User: The target is a thioredoxin domain-containing protein from Prevotellaceae, possibly a single domain of it: MAKSPYFDETEKERIGFKLKLARKNLPGTQATNISFMQEDGKPHQLSDYRGKKVILYFYDPDCENCHKISAWLDKQTIPAGFSLLRIVADNRLSTIYGLKAMPTIYLLDKENKVILKDCTPEQLMEALRGNENRK

The starting design is an antibody Fv, numbered sequentially along each chain: VH: EVQLVESGGGLVQPGRSLRLSCAASGFTLSNYYTHWVRQAPGKGLEWVSGIRLFRGSTGYADSVKGRFTISRDNAKNSLYLQMNSLRAEDTALYYCAKAGIDYKKELSFMDVWGQGTMVTVSS VL: DIQMTQSPSSVSASVGDRVTITCRATQGVGDLLAWYQQKPGKAPKLLIYAASTLQSGVPSRFSGSGSGTDFTLTISSLQPEDFATYYCQQKDYGSFTFGGGTKVEIK

Predicted structure:
């Protein structure tokens, strides 16, 4: 491995890659289609969930905060018109969605365009209640 | 078929270094938690180090912190343990293990183990 | 770190006996506890995870119970192939600790 006292192209490429990840799946854009495992043990595609608003809940099974938020989600009544997808954030999905911390929550509209990126549980609940009140 | 094969063990003097390898086949190693677990002769199991699923964060037992470094090479689908400043108490059979995921319970536990590679630290 | 205490350290039993092994944690671990079987010269084999969930392919004579700090592995009718050492393991989202093991010997 070559060492240099100057900033090399590999470091510039790594920084550029991180910036590209931070810019992915911004509100108002089409969410990247992904394949993920569900509790039926079979792969599903995000694109198959068009027609309803989608809550994307990315989690890590060994993350304490993830287990707290999972338990909190288990207690919520998800309104009709929404799908809740619980997705294990492996290294591949973390790269595709630019995930910075666990858990991470996205809200998508029924065409899979991003409404909320990296939202808090409180922000999610406000969006769920706001949608019910306006319709 | 899912397999893990460890290598790189041997006899080494105290204070020296050794690098263990674990080659994975039948699955993509970076999609799962992976661990090193050791067992001293005639003794029980001791967790040594692991790489978490998300972003490859690493963890270490207190007994090895600062001396051992776990790493992963995704292109070779391999896990490594760099062991520096070895001590007699590091003498053990070193296992590589993979955690499976129960997607319904949202939990992981070590479901696949290799056969181990023996490290002996002795003068 | 959480300490795990297994008892007994060994047990000698006959084929057909009910064998009970306990594991105690110094702090509550919820249901984040696994049981492993290890035969001489072999790698450990996962039997039970999440305290009571039987791993695929494990005979139904094995069962696990408990939560919090106290856990039990039960073999309802001991078979000759069950001669092994059994380990509990907790996974509290920052540490991994094995119990000291319980050796089951068949008379």
């Amino acid at each position: 491995m070559a060492k240099s006292p100057y900033f090399d192209e590999t470091e510039k490429e790594r920084i550029g890659f991180k910036l590209k990840l931070a810019r992915k799946n911004l509100p108002g854009t089409q969410a990247t289609n992904i394949s993920f495992m569900q509790e039926d043990g079979k792969p599903h595609q995000l694109s198959d969930y068009r027609g309803k608003k989608v809550i994307l809940y990315f989690y890590d099974p060994d993350c304490e905060n993830c287990h707290k938020i999972s338990a909190w989600l288990d207690k919520q009544t998800i309104p009709a018109g929404f799908s809740l997808l619980r997705i294990v954030a492996d290294n591949r999905l973390s790269t595709i969605y630019g995930l910075k911390a666990m858990p991470t929550i996205y809200l998508l509209d029924k065409e899979n365009k991003v409404i909320l990126k990296d939202c808090t549980p409180e922000q999610l609940m406000e969006a769920l209640r706001g949608n019910e009140n306006r319709k | 078929e899912v397999q893990l094969v460890e290598s790189g063990g041997g006899l080494v003097q105290p204070g020296r270094s050794l690098r263990l390898s674990c080659a994975a086949s039948g699955f993509t190693l970076s999609n799962y938690y992976t661990h090193w677990v050791r067992q001293a002769p005639g003794k029980g199991l001791e967790w040594v180090s692991g790489i978490r699923l998300f972003r490859g964060s690493t963890g270490y037992a207190d007994s090895v912190k600062g001396r051992f470094t776990i790493s992963r090479d995704n292109a070779k689908n391999s896990l490594y343990l760099q062991m520096n400043s070895l001590r007699a108490e590091d003498t053990a059979l070193y296992y590589c293990a993979k955690a499976g995921i129960d997607y319904k319970k949202e939990l992981s536990f070590m479901d696949v183990w290799g056969q181990g590679t023996m490290v002996t630290v002795s003068s | 770190d959480i300490q795990m205490t297994q008892s007994p350290s060994s047990v000698s039993a006959s084929v057909g006996d009910r064998v009970t092994i306990t594991c105690r944690a110094t702090q509550g671990v919820g249901d984040l506890l696994a049981w492993y079987q290890q035969k001489p010269g072999k790698a450990p084999k996962l039997l039970i995870y999440a305290a009571s969930t039987l791993q695929s392919g494990v005979p139904s004579r094995f069962s696990g119970s408990g939560s919090g700090t106290d856990f039990t592995l039960t073999i309802s009718s001991l078979q000759p192939e069950d001669f092994a050492t059994y380990y509990c393991q907790q996974k509290d989202y920052g540490s991994f600790t094995f119990g000291g093991g319980t050796k089951v010997e068949i008379k």

How does it sit?

Expert: Every structure and outcome here is a computer prediction, with no binding measurements behind it. The Fv gathers around the target's D60–C63 loop. Target D62 takes hydrogen bonds from heavy-chain Y33, R52 and S108 and a salt bridge from light-chain K91. On one side, CDR-H2 rests against target D90, S94 and L99–M102. On the other, CDR-H3 reaches target M37, E39 and V88, while heavy-chain E106 pairs with target R86 and hydrogen-bonds to target S70.

User: With that as the parent, what does heavy-chain F54->Q + light-chain Y93->N do?

Expert: Predicted binding is far weaker. In the parent, F54 lies against target D60, S94 and L99–M102, and Y93 covers target D62–E64 and hydrogen-bonds to target H67. The variant has no reliable pose, plausibly because amides cannot replace two broad rings.

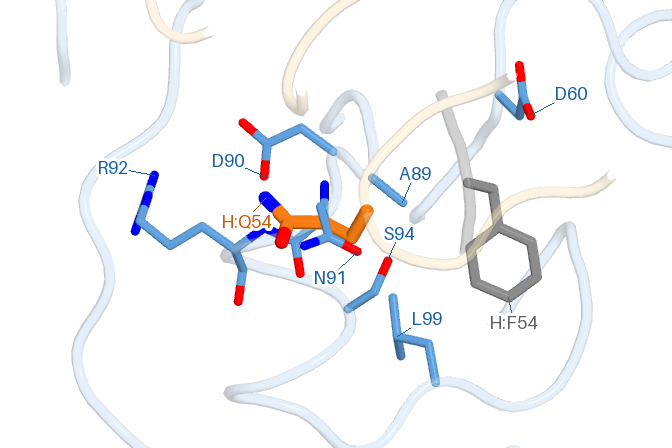
Heavy-chain F54->Q on the parent's pose near target D60, S94 and L99, with the old side chain gray, the new one orange and target residues blue. Dashes in these pictures mark polar contacts in a single prediction; the text counts only contacts that most of the models share.

User: What about heavy-chain Y33->L + F54->L + L107->Y?

Expert: This scores far below the parent, with no dependable placement. Leucine lacks the hydroxyl with which Y33 bonds to target D60 and the D62 backbone, and it cannot copy the flat face of F54. Tyrosine also adds bulk where L107 meets target H67. Any of these could matter.

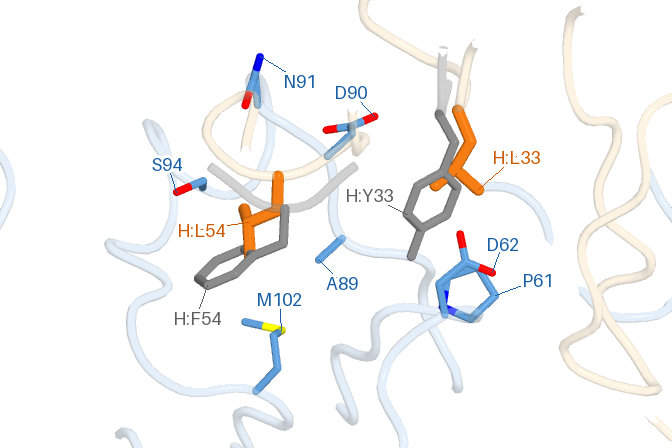
Heavy-chain F54->L + Y33->L near target P61, D62, S94 and M102.

User: And heavy-chain N31->M + light-chain K91->S + Y93->W?

Expert: Computed binding drops sharply, and the pose is uncertain. N31 only grazes target D90, so I suspect the CDR-L3 changes: serine cannot form the salt bridge to target D62, and tryptophan may not fit where Y93 meets target H67.

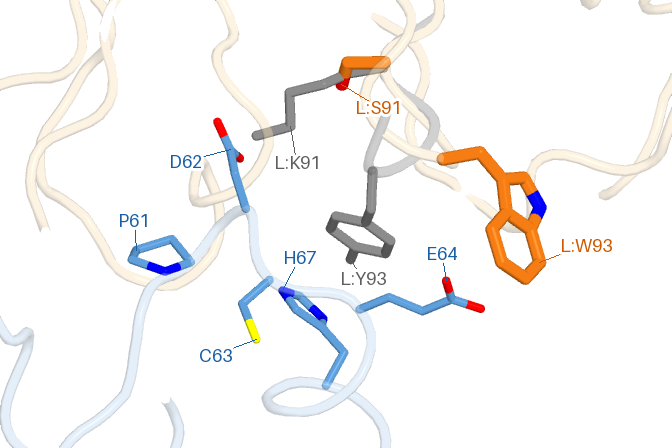
Light-chain Y93->W + K91->S on the parent's pose, beside target D62, E64 and H67.

User: How does heavy-chain Y103->I fare alone?

Expert: It is predicted to impair binding. The CDR-H3 tyrosine spans target M37 and V88, whereas isoleucine keeps M37 and meets Q38 but loses V88. The longer ring seems better at bridging these nonpolar strand residues.

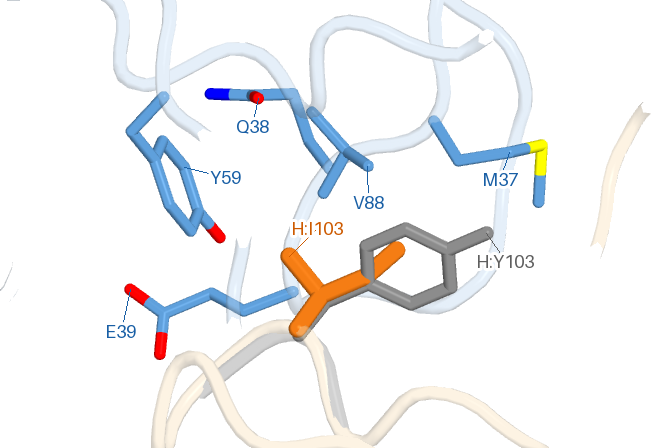
Heavy-chain Y103->I among target M37, Q38 and V88.

User: What happens with heavy-chain Y33->E + L53->V + light-chain Y93->T?

Expert: The predicted effect is strongly negative, leaving no trustworthy pose. Glutamate would bring negative charge toward target D60 and D62, which may repel it. Valine shortens the side chain resting on target D90, and threonine offers little of Y93's reach toward target H67.

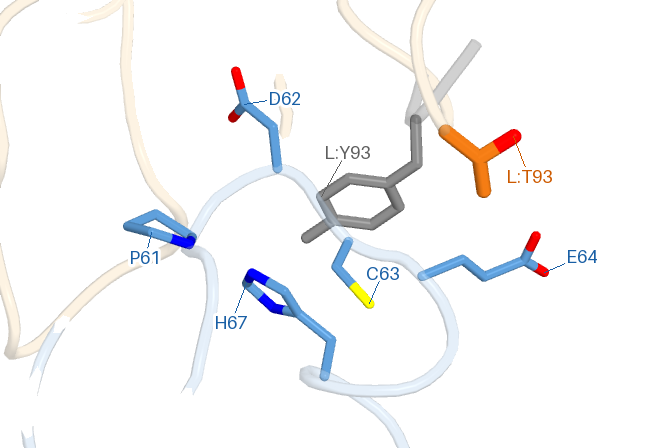
Light-chain Y93->T on the parent's pose, near target D62, C63, E64 and H67.

User: And heavy-chain F54->V + E106->D?

Expert: Predicted binding is much weaker, and no clear arrangement emerges. Valine offers less surface to target L99 and M102. Aspartate keeps the charge of E106 but may be too short to reach target R86 and S70. The trial cannot separate the two.

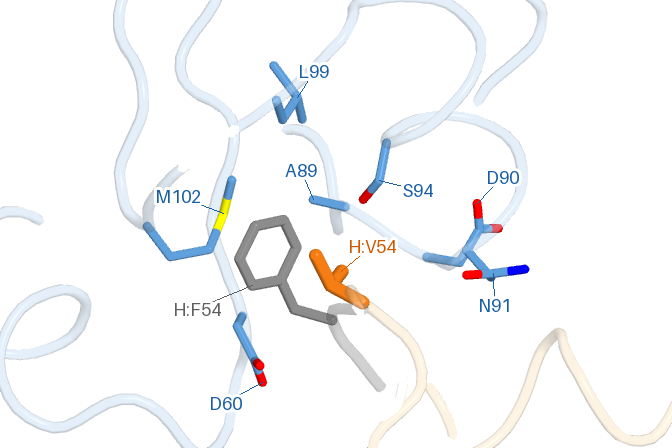
Heavy-chain F54->V on the parent's pose, near target S94, L99 and M102.

User: What does heavy-chain S30->D do?

Expert: It is predicted to improve binding, and becomes the parent. Both serine and aspartate only brush target N91 from CDR-H1, so direct contacts do not explain the gain. Attraction to nearby target R92 is a possibility, though no salt bridge appears.

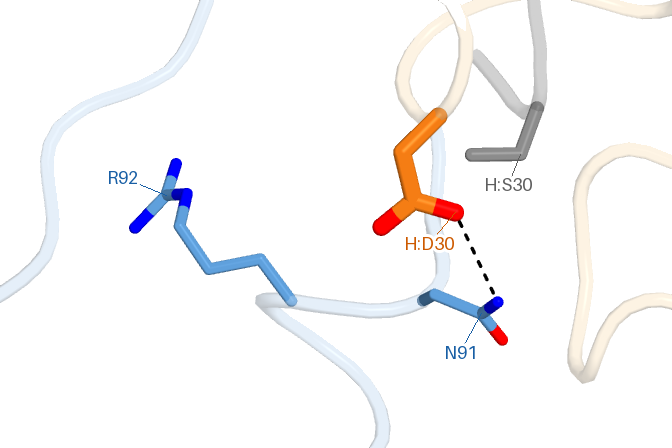
Heavy-chain S30->D beside target N91 and R92.

User: What about heavy-chain G59->W + light-chain K91->H?

Expert: Computed binding falls steeply, with no settled pose. Histidine is shorter than lysine and mostly neutral, a poor substitute in the salt bridge to target D62. G59 has no lasting target contact, but tryptophan there could crowd CDR-H2.

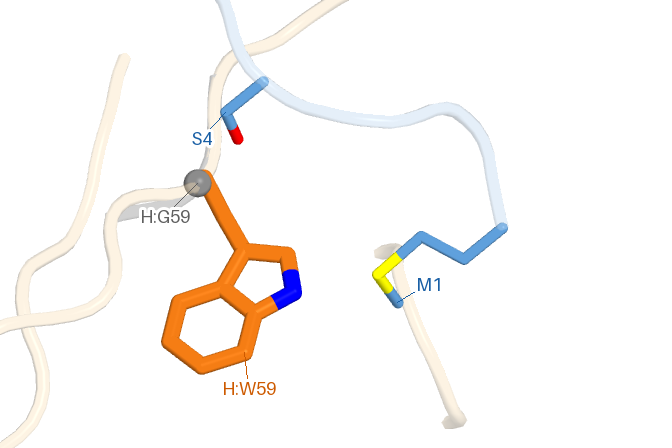
Heavy-chain G59->W on the parent's pose, with target M1 and S4.

User: And heavy-chain F54->D + G56->F?

Expert: The pair scores well below the parent and cannot be placed reliably. Aspartate would put a charge on a partly nonpolar patch beside target D60, itself acidic. G56 only skims target N91, and replacing it may strain the CDR-H2 turn.

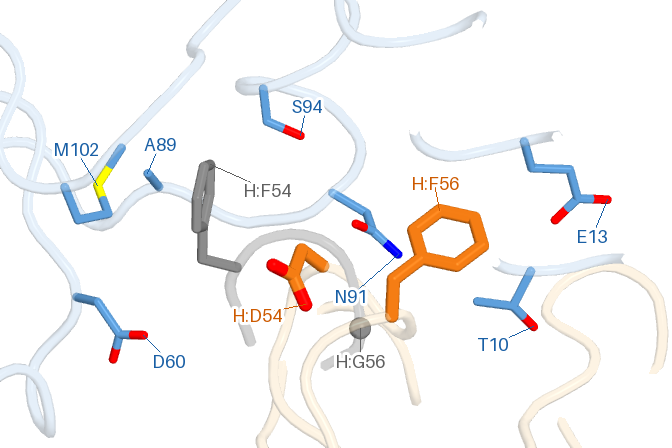
Heavy-chain F54->D + G56->F on the parent's pose, near target D60, N91, S94 and M102.

User: How about heavy-chain L107->M + light-chain Y93->D + G94->L?

Expert: These are predicted to impair binding greatly. Unlike Y93, aspartate makes only glancing contact with target D62–E64 and loses H67, perhaps repelled by the acidic loop. Heavy-chain position 107 grazes target P61 both in this parent and afterward, and light-chain position 94 stays out of contact. The Fv shifts, bringing heavy-chain R52 against target D62 and light-chain L32 against target H67, without making up the loss.

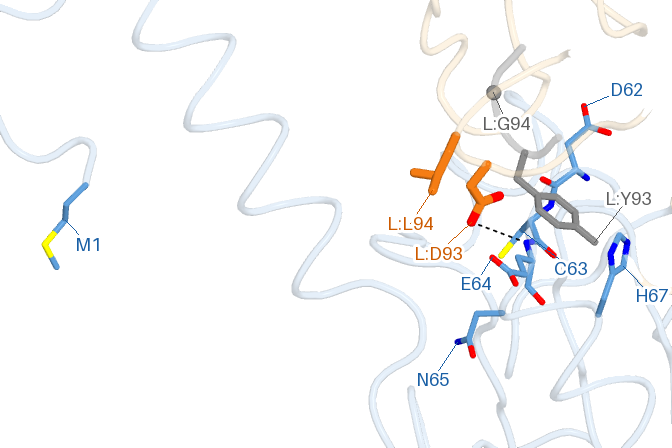
Light-chain Y93->D + G94->L near target D62, E64 and H67.

User: What comes of heavy-chain L53->Y + S108->K + light-chain D92->Y?

Expert: The predicted effect is heavily negative, and the pose is unresolved. Lysine might seem to suit target D62, but it may be too long for the spot where S108 makes its hydrogen bond. Tyrosine could also crowd L53's site on target D90. Light-chain D92 has no stable target contact to lose.

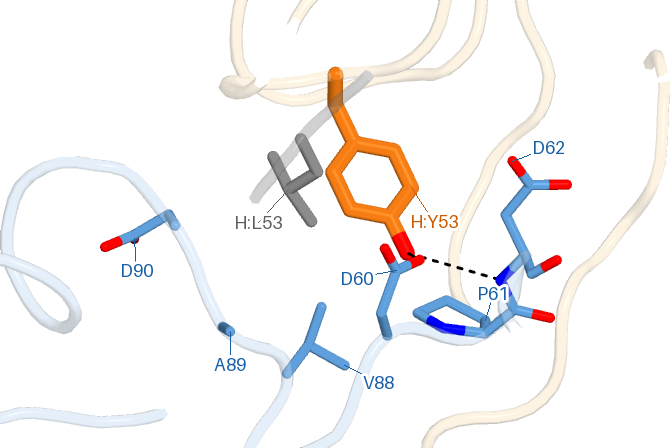
Heavy-chain L53->Y near target D60, V88, A89 and D90.

User: And heavy-chain R52->N + F54->W?

Expert: Predicted binding is far weaker, without a credible pose. In this parent R52 forms a salt bridge with target D60, which asparagine cannot do. Tryptophan stays aromatic but may overfill the space by target L99–M102.

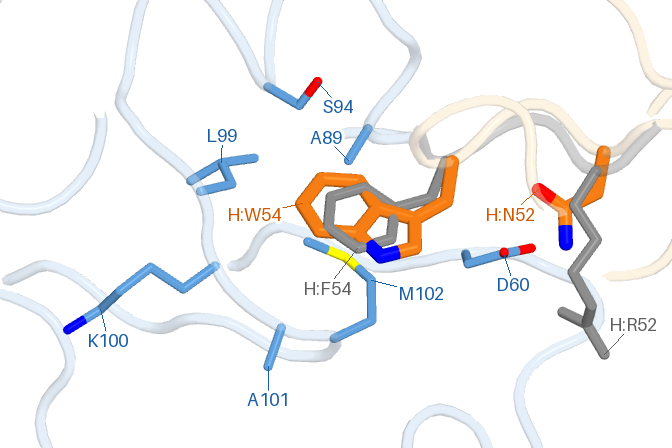
Heavy-chain F54->W + R52->N on the parent's pose, near target D60, L99 and M102.

User: What about heavy-chain R55->Y + light-chain S95->T?

Expert: Computed binding goes down a long way, and the placement is doubtful. R55 lies against target F17 and has a backbone hydrogen bond with target N91, an arrangement that a rigid ring may disturb. S95 makes no steady target contact, so R55 is the likelier cause.

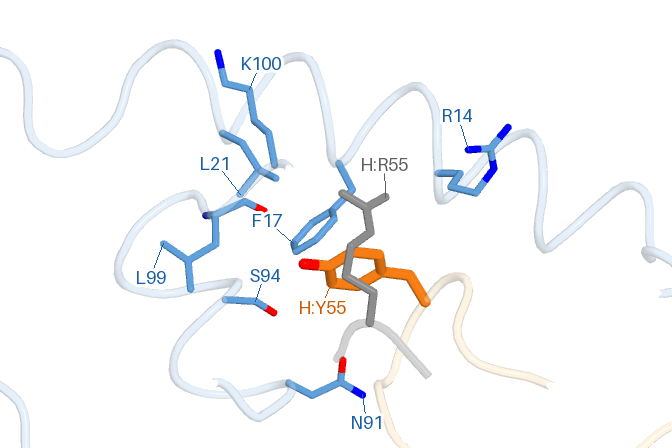
Heavy-chain R55->Y on the parent's pose, near target F17, N91 and L99.

User: And light-chain L32->M by itself?

Expert: It scores below the parent. Neither side chain holds a target contact from this CDR-L1 position, so the contacts offer no explanation.

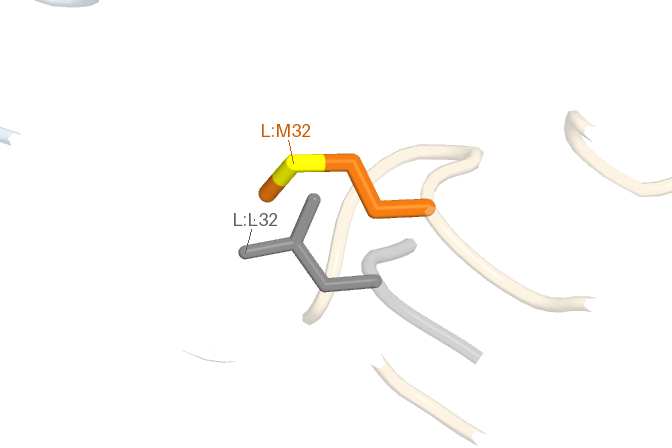
Light-chain L32->M, with no target residue close enough to draw.

User: What does heavy-chain F54->W + G59->Q + light-chain G94->A do?

Expert: It is predicted to impair binding severely, giving no convincing pose. Only F54 has steady target contacts in the parent, which again suggests that tryptophan fits poorly by target L99–M102. Losing two glycines could also alter the loops.

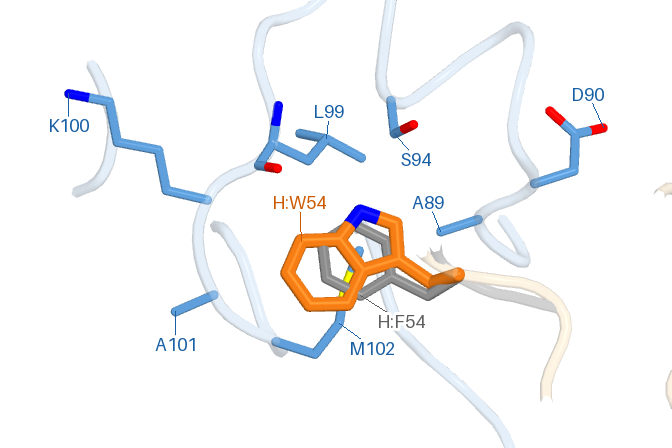
Heavy-chain F54->W near target S94, L99, A101 and M102.

User: How about heavy-chain S108->T + M110->I?

Expert: Predicted binding is stronger, and both substitutions carry forward. Threonine keeps serine's hydrogen bond to target D62 and adds packing against target P61, presumably through its methyl group. Position 110 stays off the target but might support CDR-H3, so the credit cannot be divided.

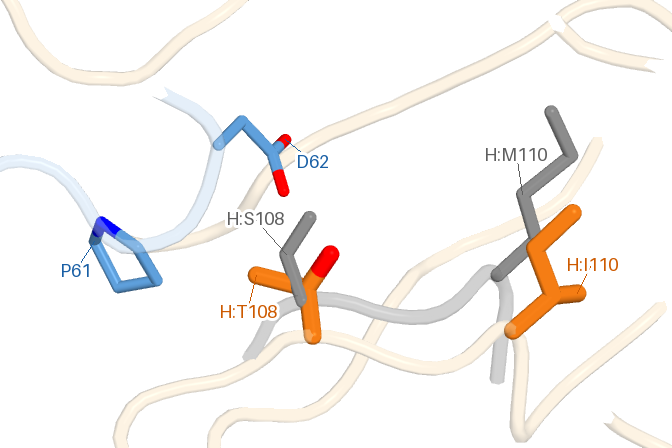
Heavy-chain S108->T + M110->I with target P61 and D62.

User: And heavy-chain T34->M + G100->S + light-chain S95->T?

Expert: Computed binding goes up, making this the new parent. None of these positions holds a target contact before or after, so the contacts leave the gain unexplained. Firmer support for the loops is one guess.

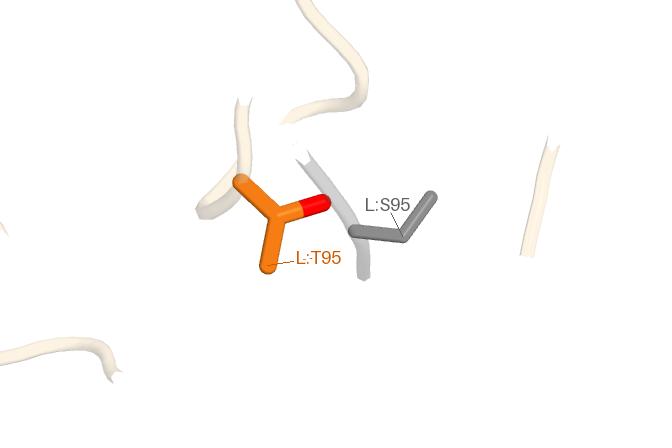
Light-chain S95->T, with no target residue within drawing range.

User: Which design comes out best overall?

Expert: The one combining heavy-chain S30->D + T34->M + G100->S + S108->T + M110->I with light-chain S95->T. Its predicted binding is far stronger than the starting design's, with moderate confidence in the interface.

Its sequence is: VH: EVQLVESGGGLVQPGRSLRLSCAASGFTLDNYYMHWVRQAPGKGLEWVSGIRLFRGSTGYADSVKGRFTISRDNAKNSLYLQMNSLRAEDTALYYCAKASIDYKKELTFIDVWGQGTMVTVSS VL: DIQMTQSPSSVSASVGDRVTITCRATQGVGDLLAWYQQKPGKAPKLLIYAASTLQSGVPSRFSGSGSGTDFTLTISSLQPEDFATYYCQQKDYGTFTFGGGTKVEIK

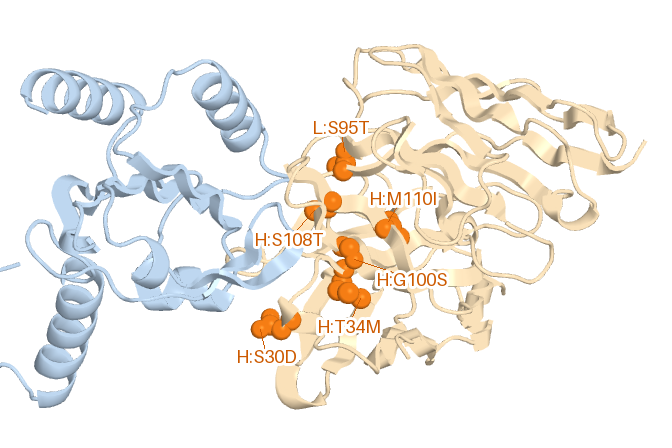
The whole final complex, target pale blue and binder pale orange, with side chains that differ from the start as orange spheres.

User: So what does this target want from a binder?

Expert: The predictions favor positive charges and hydroxyls around target D60 and D62: heavy-chain R52 and light-chain K91 for salt bridges, and heavy-chain Y33 and T108 for hydrogen bonds. They favor aromatic rings around that center, with heavy-chain F54 on target L99 and M102, heavy-chain Y103 on target M37 and V88, and light-chain Y93 along target D62–E64 and H67. The best design also keeps heavy-chain E106 reaching target R86 and S70, heavy-chain L53 on target D90, and heavy-chain R55, now bonded to the target's L99 backbone.

They disfavor acids facing the acidic loop, shortened or neutralized salt-bridge partners, and smaller or larger replacements for heavy-chain F54 and light-chain Y93, though all of these come from combined substitutions. The predicted gains keep the main contacts and make modest changes at or behind the interface, where even a conservative substitution such as light-chain L32->M can cost something.